# Substitutions in a helical minibinder against a clostridial nucleotidyltransferase domain

A phenylalanine on one of the target's helices marked the aromatic end of an otherwise heavily charged site. The target was a nucleotidyltransferase domain-containing protein from Clostridia, and the starting design was a 94-residue minibinder that met it with three helices.

Target sequence: MKSNVEYELDFDLREEIREIKNLISKHIINSEVYLFGSVSKGQYSKNSDIDILVLIDDEKSLRELRNLRHFLEDEIECLRLNREVDIKLYTKNRFLDISSHPSFEQAILKDLVDIRSW

Starting binder: SSSYEAHRAARALRGGGRTPLERRIERLYDRLYDVKDEKAEASQELRELERRGEDRRRQRELRRRIRELRRRSYRLDARIVEVQEANDRERRAQ

All structures and binding changes here were computational predictions, not experimental observations. Each variant was made by substituting binder residues in the running best and was compared with that design.

## Glutamine 84 to leucine

Changing glutamine 84 to leucine was predicted to boost binding. On binder helix 3, Gln84 had only grazed target Leu62, whereas Leu84 packed against it, probably burying more nonpolar surface. This variant became the running best.

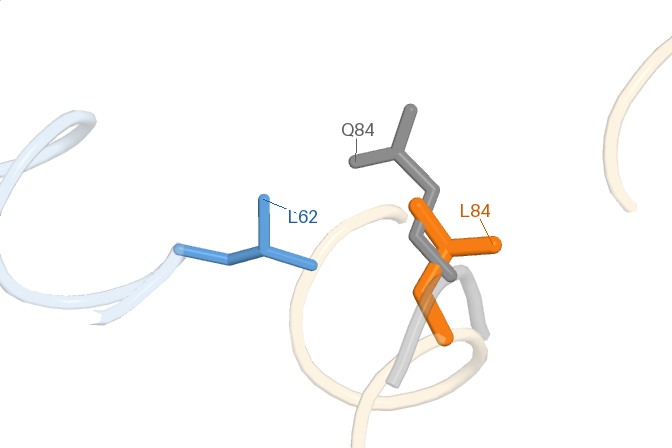
Glutamine 84 to leucine near target Leu62, with the old binder laid onto the new pose, the old side chain gray, the new one orange and the target blue. Here and below, any dashes link polar atoms that lie close in one sampled model; the text goes by what most predictions agree on, which may be fewer bonds.

## Arginine 47 to glutamate, tyrosine 74 to lysine, aspartate 77 to tyrosine

The calculation strongly disfavored this trio and gave no reliable pose. Binder Arg47 had formed a salt bridge with target Glu84, and binder Asp77 one with target Arg69, while binder Tyr74 had rested on target His70 and Asp74. Removing two complementary charges and a ring could explain the loss, though their shares were inseparable.

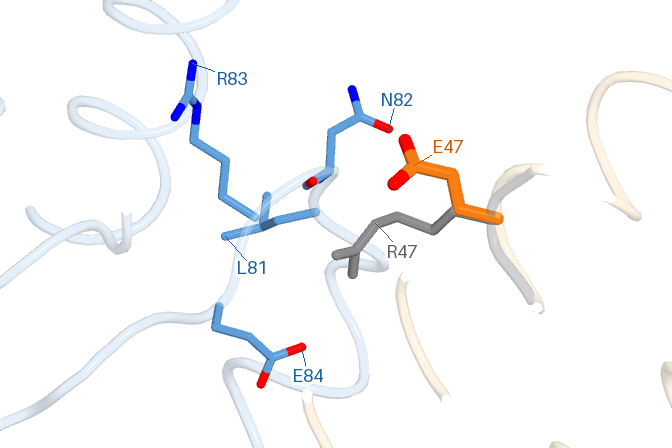
Arginine 47 to glutamate, laid onto the earlier pose, with target Leu81, Asn82, Arg83 and Glu84.

## Alanine 6 to isoleucine, histidine 7 to tyrosine

Predicted binding was improved by these helix 1 substitutions, and both were kept. Binder Ala6 had reached only target Phe104, but Ile6 also met Phe36 and Ile108. Binder Tyr7, like the histidine, merely brushed target Phe104. Better filling of the hydrophobic patch seemed the likelier cause, although neither change was isolated.

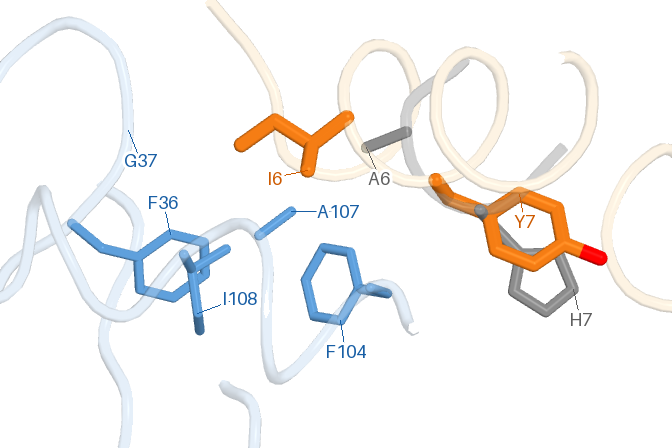
Alanine 6 to isoleucine and histidine 7 to tyrosine, with target Phe36, Phe104 and Ile108.

## Serine 3 to alanine, lysine 39 to histidine, tyrosine 74 to tryptophan

This variant was far inferior by the score and could not be placed with confidence. Binder Lys39 had bridged target Glu77 and Glu84, a role for which a shorter, mostly neutral histidine seemed poorly suited. The other substitutions removed hydroxyls from binder Ser3 and Tyr74, previously hydrogen-bonded to target Asp86 and Asp74 respectively. No single cause could be assigned.

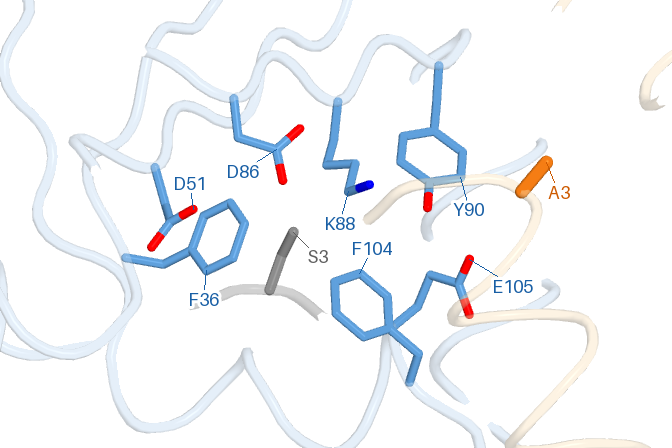
Serine 3 to alanine, laid onto the earlier pose, with target Phe36, Asp86, Lys88 and Phe104.

## Serine 1 to alanine

Changing serine 1 to alanine was predicted to diminish binding sharply. Neither residue, at the binder's N-terminus, held a persistent contact with the target, so the contacts did not explain the result.

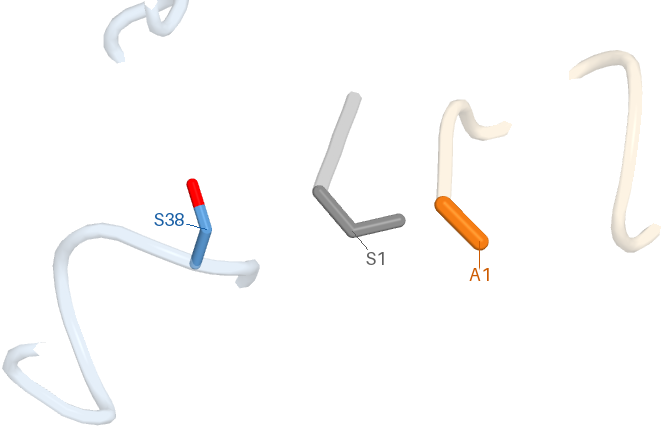
Serine 1 to alanine near target Ser38.

## Arginine 47 to tyrosine, valine 81 to tyrosine

The two tyrosines were predicted to destabilize the complex severely, leaving its arrangement uncertain. Binder Arg47 had bonded to the backbone of target Asn82 and paired with Glu84, while binder Val81 had nestled among target Leu62, Arg63 and Arg66. Lost charge, crowding or both may have been responsible.

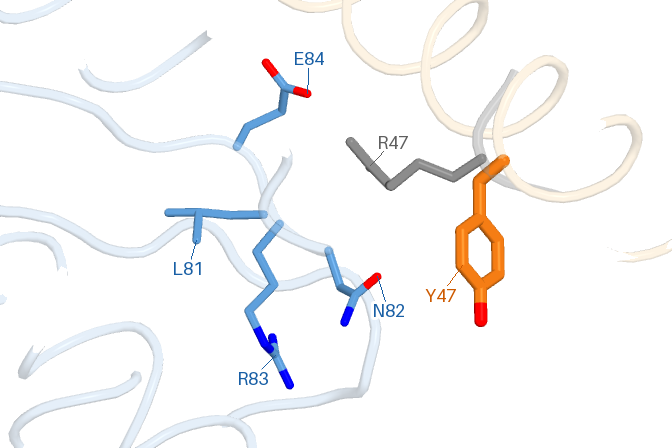
Arginine 47 to tyrosine, laid onto the earlier pose, with target Leu81, Asn82, Arg83 and Glu84.

## Tyrosine 7 to isoleucine, tyrosine 74 to threonine

Predicted binding was greatly reduced, and no dependable pose emerged. Binder Tyr7 had scarcely reached the target, but Tyr74 had both packed against and hydrogen-bonded to target His70 and Asp74. Threonine was probably too short to do the same, though it was not tested alone.

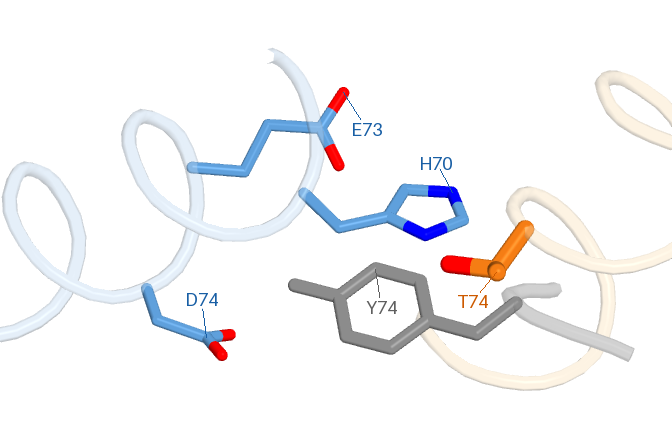
Tyrosine 74 to threonine, with target His70, Glu73 and Asp74.

## Arginine 14 to glutamate, glutamate 50 to tyrosine

This pair was disfavored by the calculation. Binder position 14 had no lasting target contact in either form, while Tyr50 on helix 2 gave up the glutamate's salt bridge to target Arg80. Binder Ile6 also lost target Phe36 and Ile108, so the cost may have been spread across the interface.

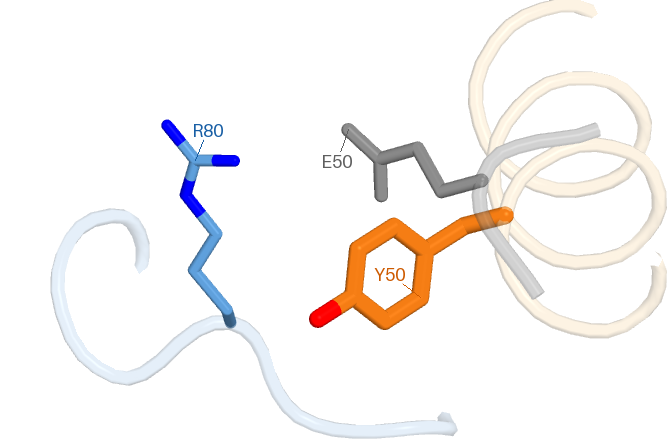
Glutamate 50 to tyrosine beside target Arg80.

## Isoleucine 6 to tryptophan

Changing isoleucine 6 to tryptophan was predicted to diminish binding. Despite its size, binder Trp6 touched only target Phe104, losing Phe36 and Ile108. The flat, rigid indole apparently fitted this patch less well than the branched isoleucine, which stayed.

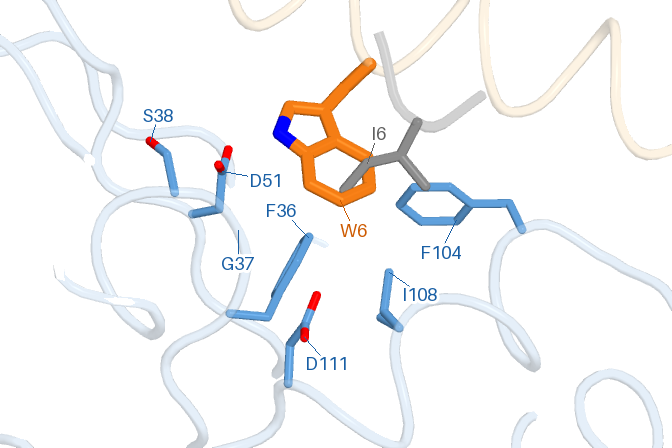
Isoleucine 6 to tryptophan, with target Phe36, Phe104 and Ile108.

## Alanine 40 to glutamine, glutamate 82 to arginine

By the score this variant was far inferior, and its placement was unresolved. Binder Ala40 on helix 2 had sat against target Glu84, whereas binder Glu82 had no regular partner on the target. Glutamine may have crowded a close approach, but an effect of the charge reversal could not be excluded.

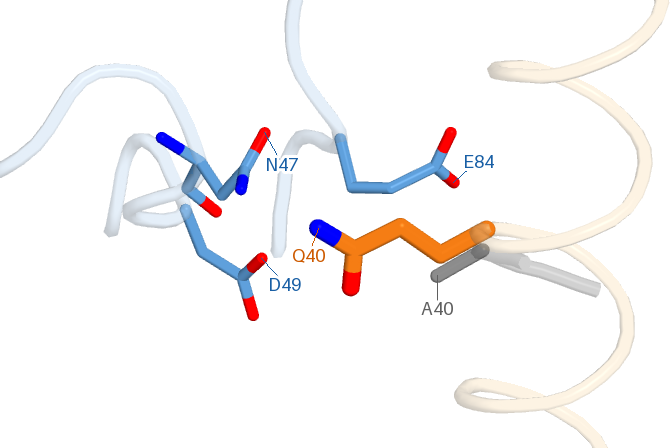
Alanine 40 to glutamine, laid onto the earlier pose, with target Asn47, Asp49 and Glu84.

## Serine 3 to alanine, glutamate 22 to glutamine

Together these substitutions were predicted to stabilize the complex, and both entered the running best. Binder Ala3 lost the serine's hydrogen bond to target Asp86 and made only light contacts, while position 22 stayed off the interface. Binder Tyr33 gained a bond to that same aspartate and binder Asp88 paired with target Arg94, perhaps outweighing some lost packing elsewhere. Since alanine was tolerated here, its earlier companions, His39 and Trp74, became the likelier causes of that variant's loss.

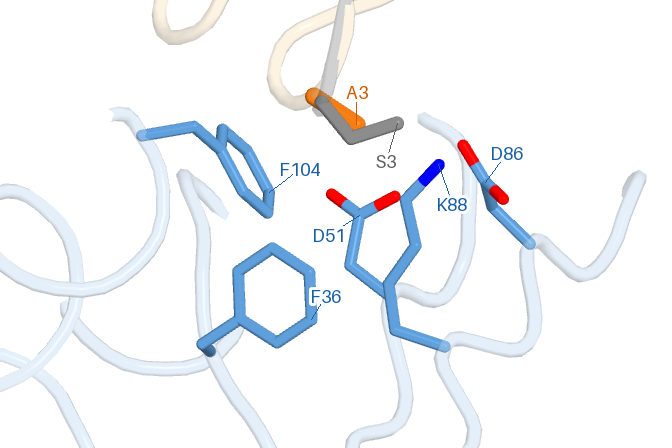
Serine 3 to alanine, with target Phe36, Asp51, Asp86, Lys88 and Phe104.

## Leucine 13 to glutamate, aspartate 37 to glutamate, isoleucine 66 to alanine

The calculation favored this variant, and all three substitutions were carried forward. None of the positions, one on each helix, consistently touched the target before or after. Binder Ser43 and Asp88 even lost polar links to target Glu84 and Arg94 respectively, leaving the gain unexplained by contacts.

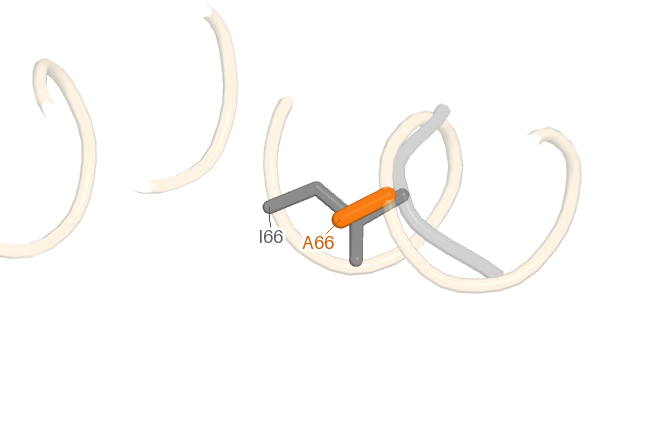
Isoleucine 66 to alanine, with no target residue near enough to draw.

## Alanine 3 to serine, isoleucine 6 to alanine

Restoring these two starting residues reduced predicted binding. Binder Ser3 traded packing on target Phe36 for a bond to Asp86, while binder Tyr33 lost its own bond there, hinting at competition. Binder Ala6 kept target Phe104 but no longer reached Ile108. Thinner hydrophobic packing was a plausible cause, and Ala3 and Ile6 were retained.

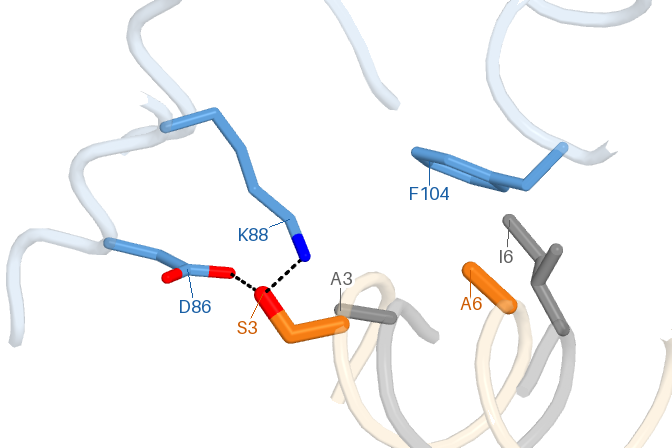
Alanine 3 to serine and isoleucine 6 to alanine, the old binder laid onto the new pose, with target Asp86, Lys88 and Phe104.

## Aspartate 77 to tryptophan, aspartate 88 to isoleucine

These helix 3 substitutions were heavily disfavored by the calculation, which found no convincing pose. Binder Asp77 had paired with target Arg69 and hydrogen-bonded to His70, whereas binder Asp88 had only skimmed target Leu62 and Arg94. Suspicion fell on position 77, although both aromatic replacements there came with other changes.

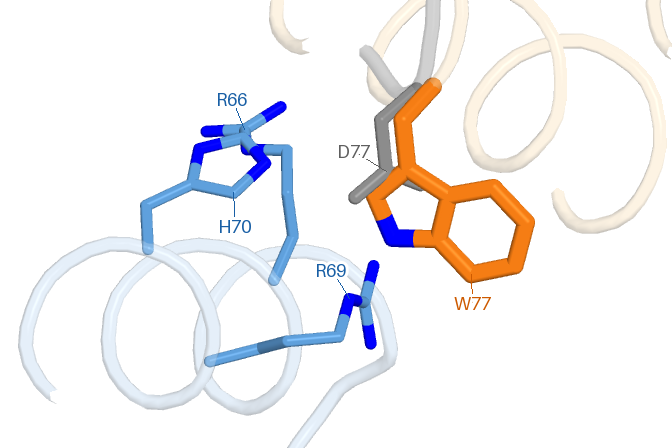
Aspartate 77 to tryptophan, laid onto the earlier pose, with target Arg66, Arg69 and His70.

## Arginine 70 to histidine

Changing arginine 70 to histidine was predicted to destabilize the complex. On helix 3, binder Arg70 had formed a salt bridge with target Asp74 and lain against Glu77. The histidine offered only a hydrogen bond to Asp74. Despite new polar contacts elsewhere, this acidic surface seemed to prefer a long, positive side chain.

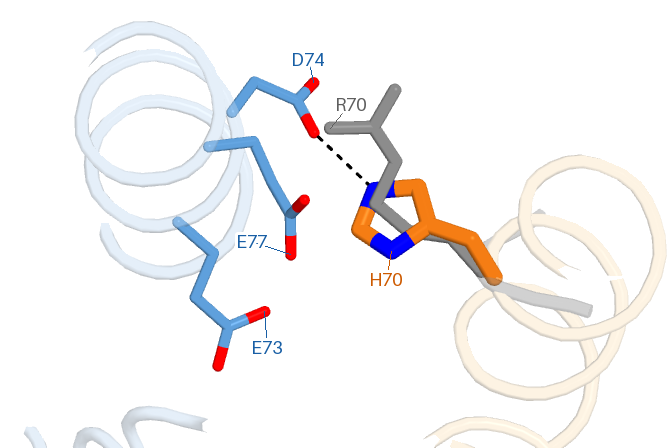
Arginine 70 to histidine, with target Glu73, Asp74 and Glu77.

## Serine 1 to aspartate, tyrosine 33 to alanine

This variant was inferior by the score, and the binder shifted. Ala33 on binder helix 2 could not replace the tyrosine's hydrogen bonds to target Asp86 and Lys88. Position 1 remained marginal, but binder Ser2 lost its bonds to target Ser38 and Asp51, and binder Ala3 left target Phe36. Either substitution could have loosened this end.

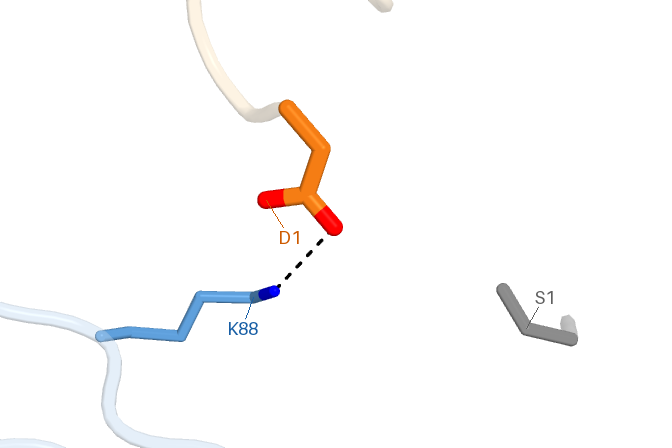
Serine 1 to aspartate, the old binder laid onto the new pose, near target Lys88.

## Tyrosine 7 to glutamate, glutamate 85 to lysine

Predicted binding fell steeply with this pair. Binder Glu85 had packed against target Leu62 and formed a salt bridge with Arg63, whereas Lys85 put a positive charge beside that arginine. Binder Glu7 did pack on target Phe104, but brought a charge to a nonpolar surface. Both mismatches may have contributed.

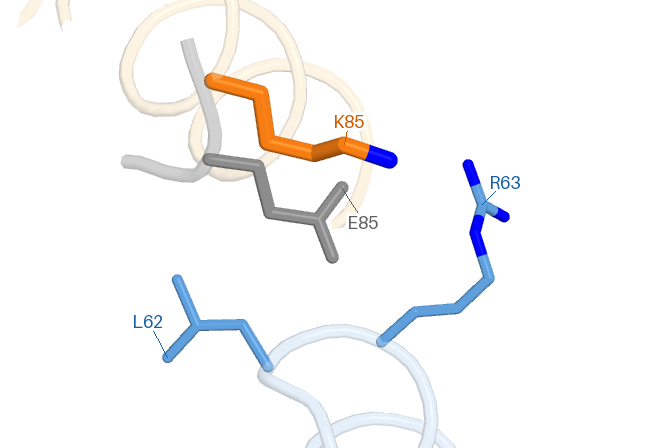
Glutamate 85 to lysine, with target Leu62 and Arg63.

## Alanine 3 to glutamate, tyrosine 33 to lysine, leucine 84 to tyrosine

These substitutions were predicted to diminish binding. Binder Glu3 gained a salt bridge to target Lys88 but sat near the like-charged Asp86. Binder Lys33 lost the tyrosine's hydrogen bonds, and Tyr84, like the leucine by then, only grazed target Leu62. With binder Ser2 also losing its bonds, the new ion pair apparently could not compensate.

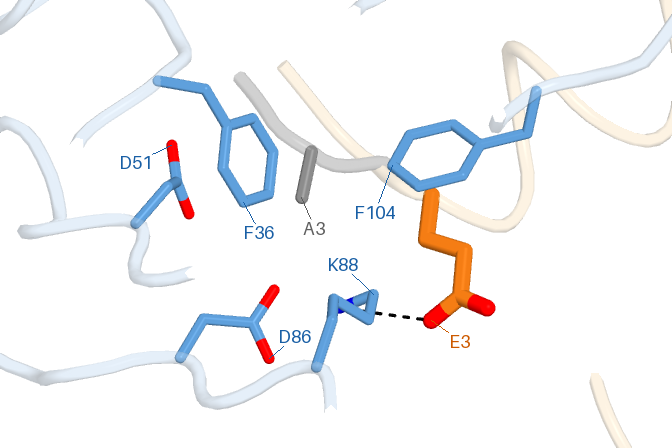
Alanine 3 to glutamate, with target Phe36, Asp51, Asp86, Lys88 and Phe104.

## The final design

The overall best was far superior to the start by the score and had a confidently predicted interface. It carried serine 3 to alanine, alanine 6 to isoleucine, histidine 7 to tyrosine, leucine 13 to glutamate, glutamate 22 to glutamine, aspartate 37 to glutamate, isoleucine 66 to alanine and glutamine 84 to leucine.

Final binder: SSAYEIYRAARAERGGGRTPLQRRIERLYDRLYDVKEEKAEASQELRELERRGEDRRRQRELRRRARELRRRSYRLDARIVEVLEANDRERRAQ

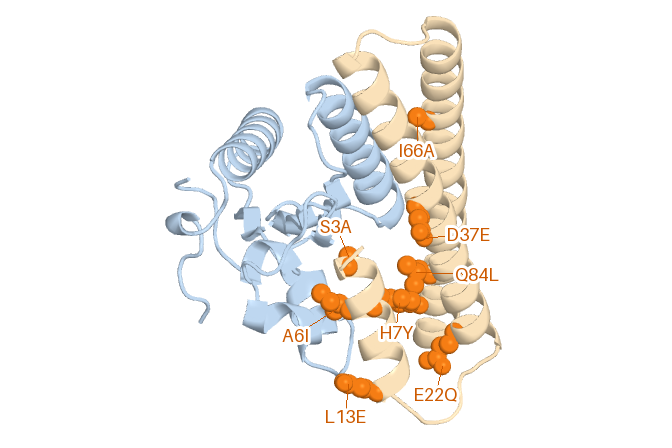
The final complex, with the target pale blue, the binder pale orange and side chains that differ from the start as orange spheres.

## What this target wants from a binder

On helix 1, the predictions favored modest nonpolar side chains: Ala3 against target Phe36, and Ile6 against target Phe104 and Ile108. Beside them, binder Ser2 hydrogen-bonded to target Ser38 and Asp51.

On helix 2, they favored Tyr33 bonding to target Asp86 and Lys88, a small residue at 40, and complementary charges. Binder Lys39 and Arg47 converged on target Glu84, and binder Glu50 faced target Arg80.

On helix 3, the preferred pattern was Arg70 at target Asp74, Tyr74 across target His70 and Asp74, and acids at 77 and 85 facing target Arg69 and Arg63. Aliphatic residues at 81 and 84 suited the surface around target Leu62.

The predictions argued against removing or reversing these charges, replacing the two hydrogen-bonding tyrosines, or putting bulky aromatics at 6, 77 or 81. Many of these preferences rested on combined substitutions and so remained inferences. Positions without lasting contacts also mattered, as alanine at position 1 showed, so they could not be assumed free to change.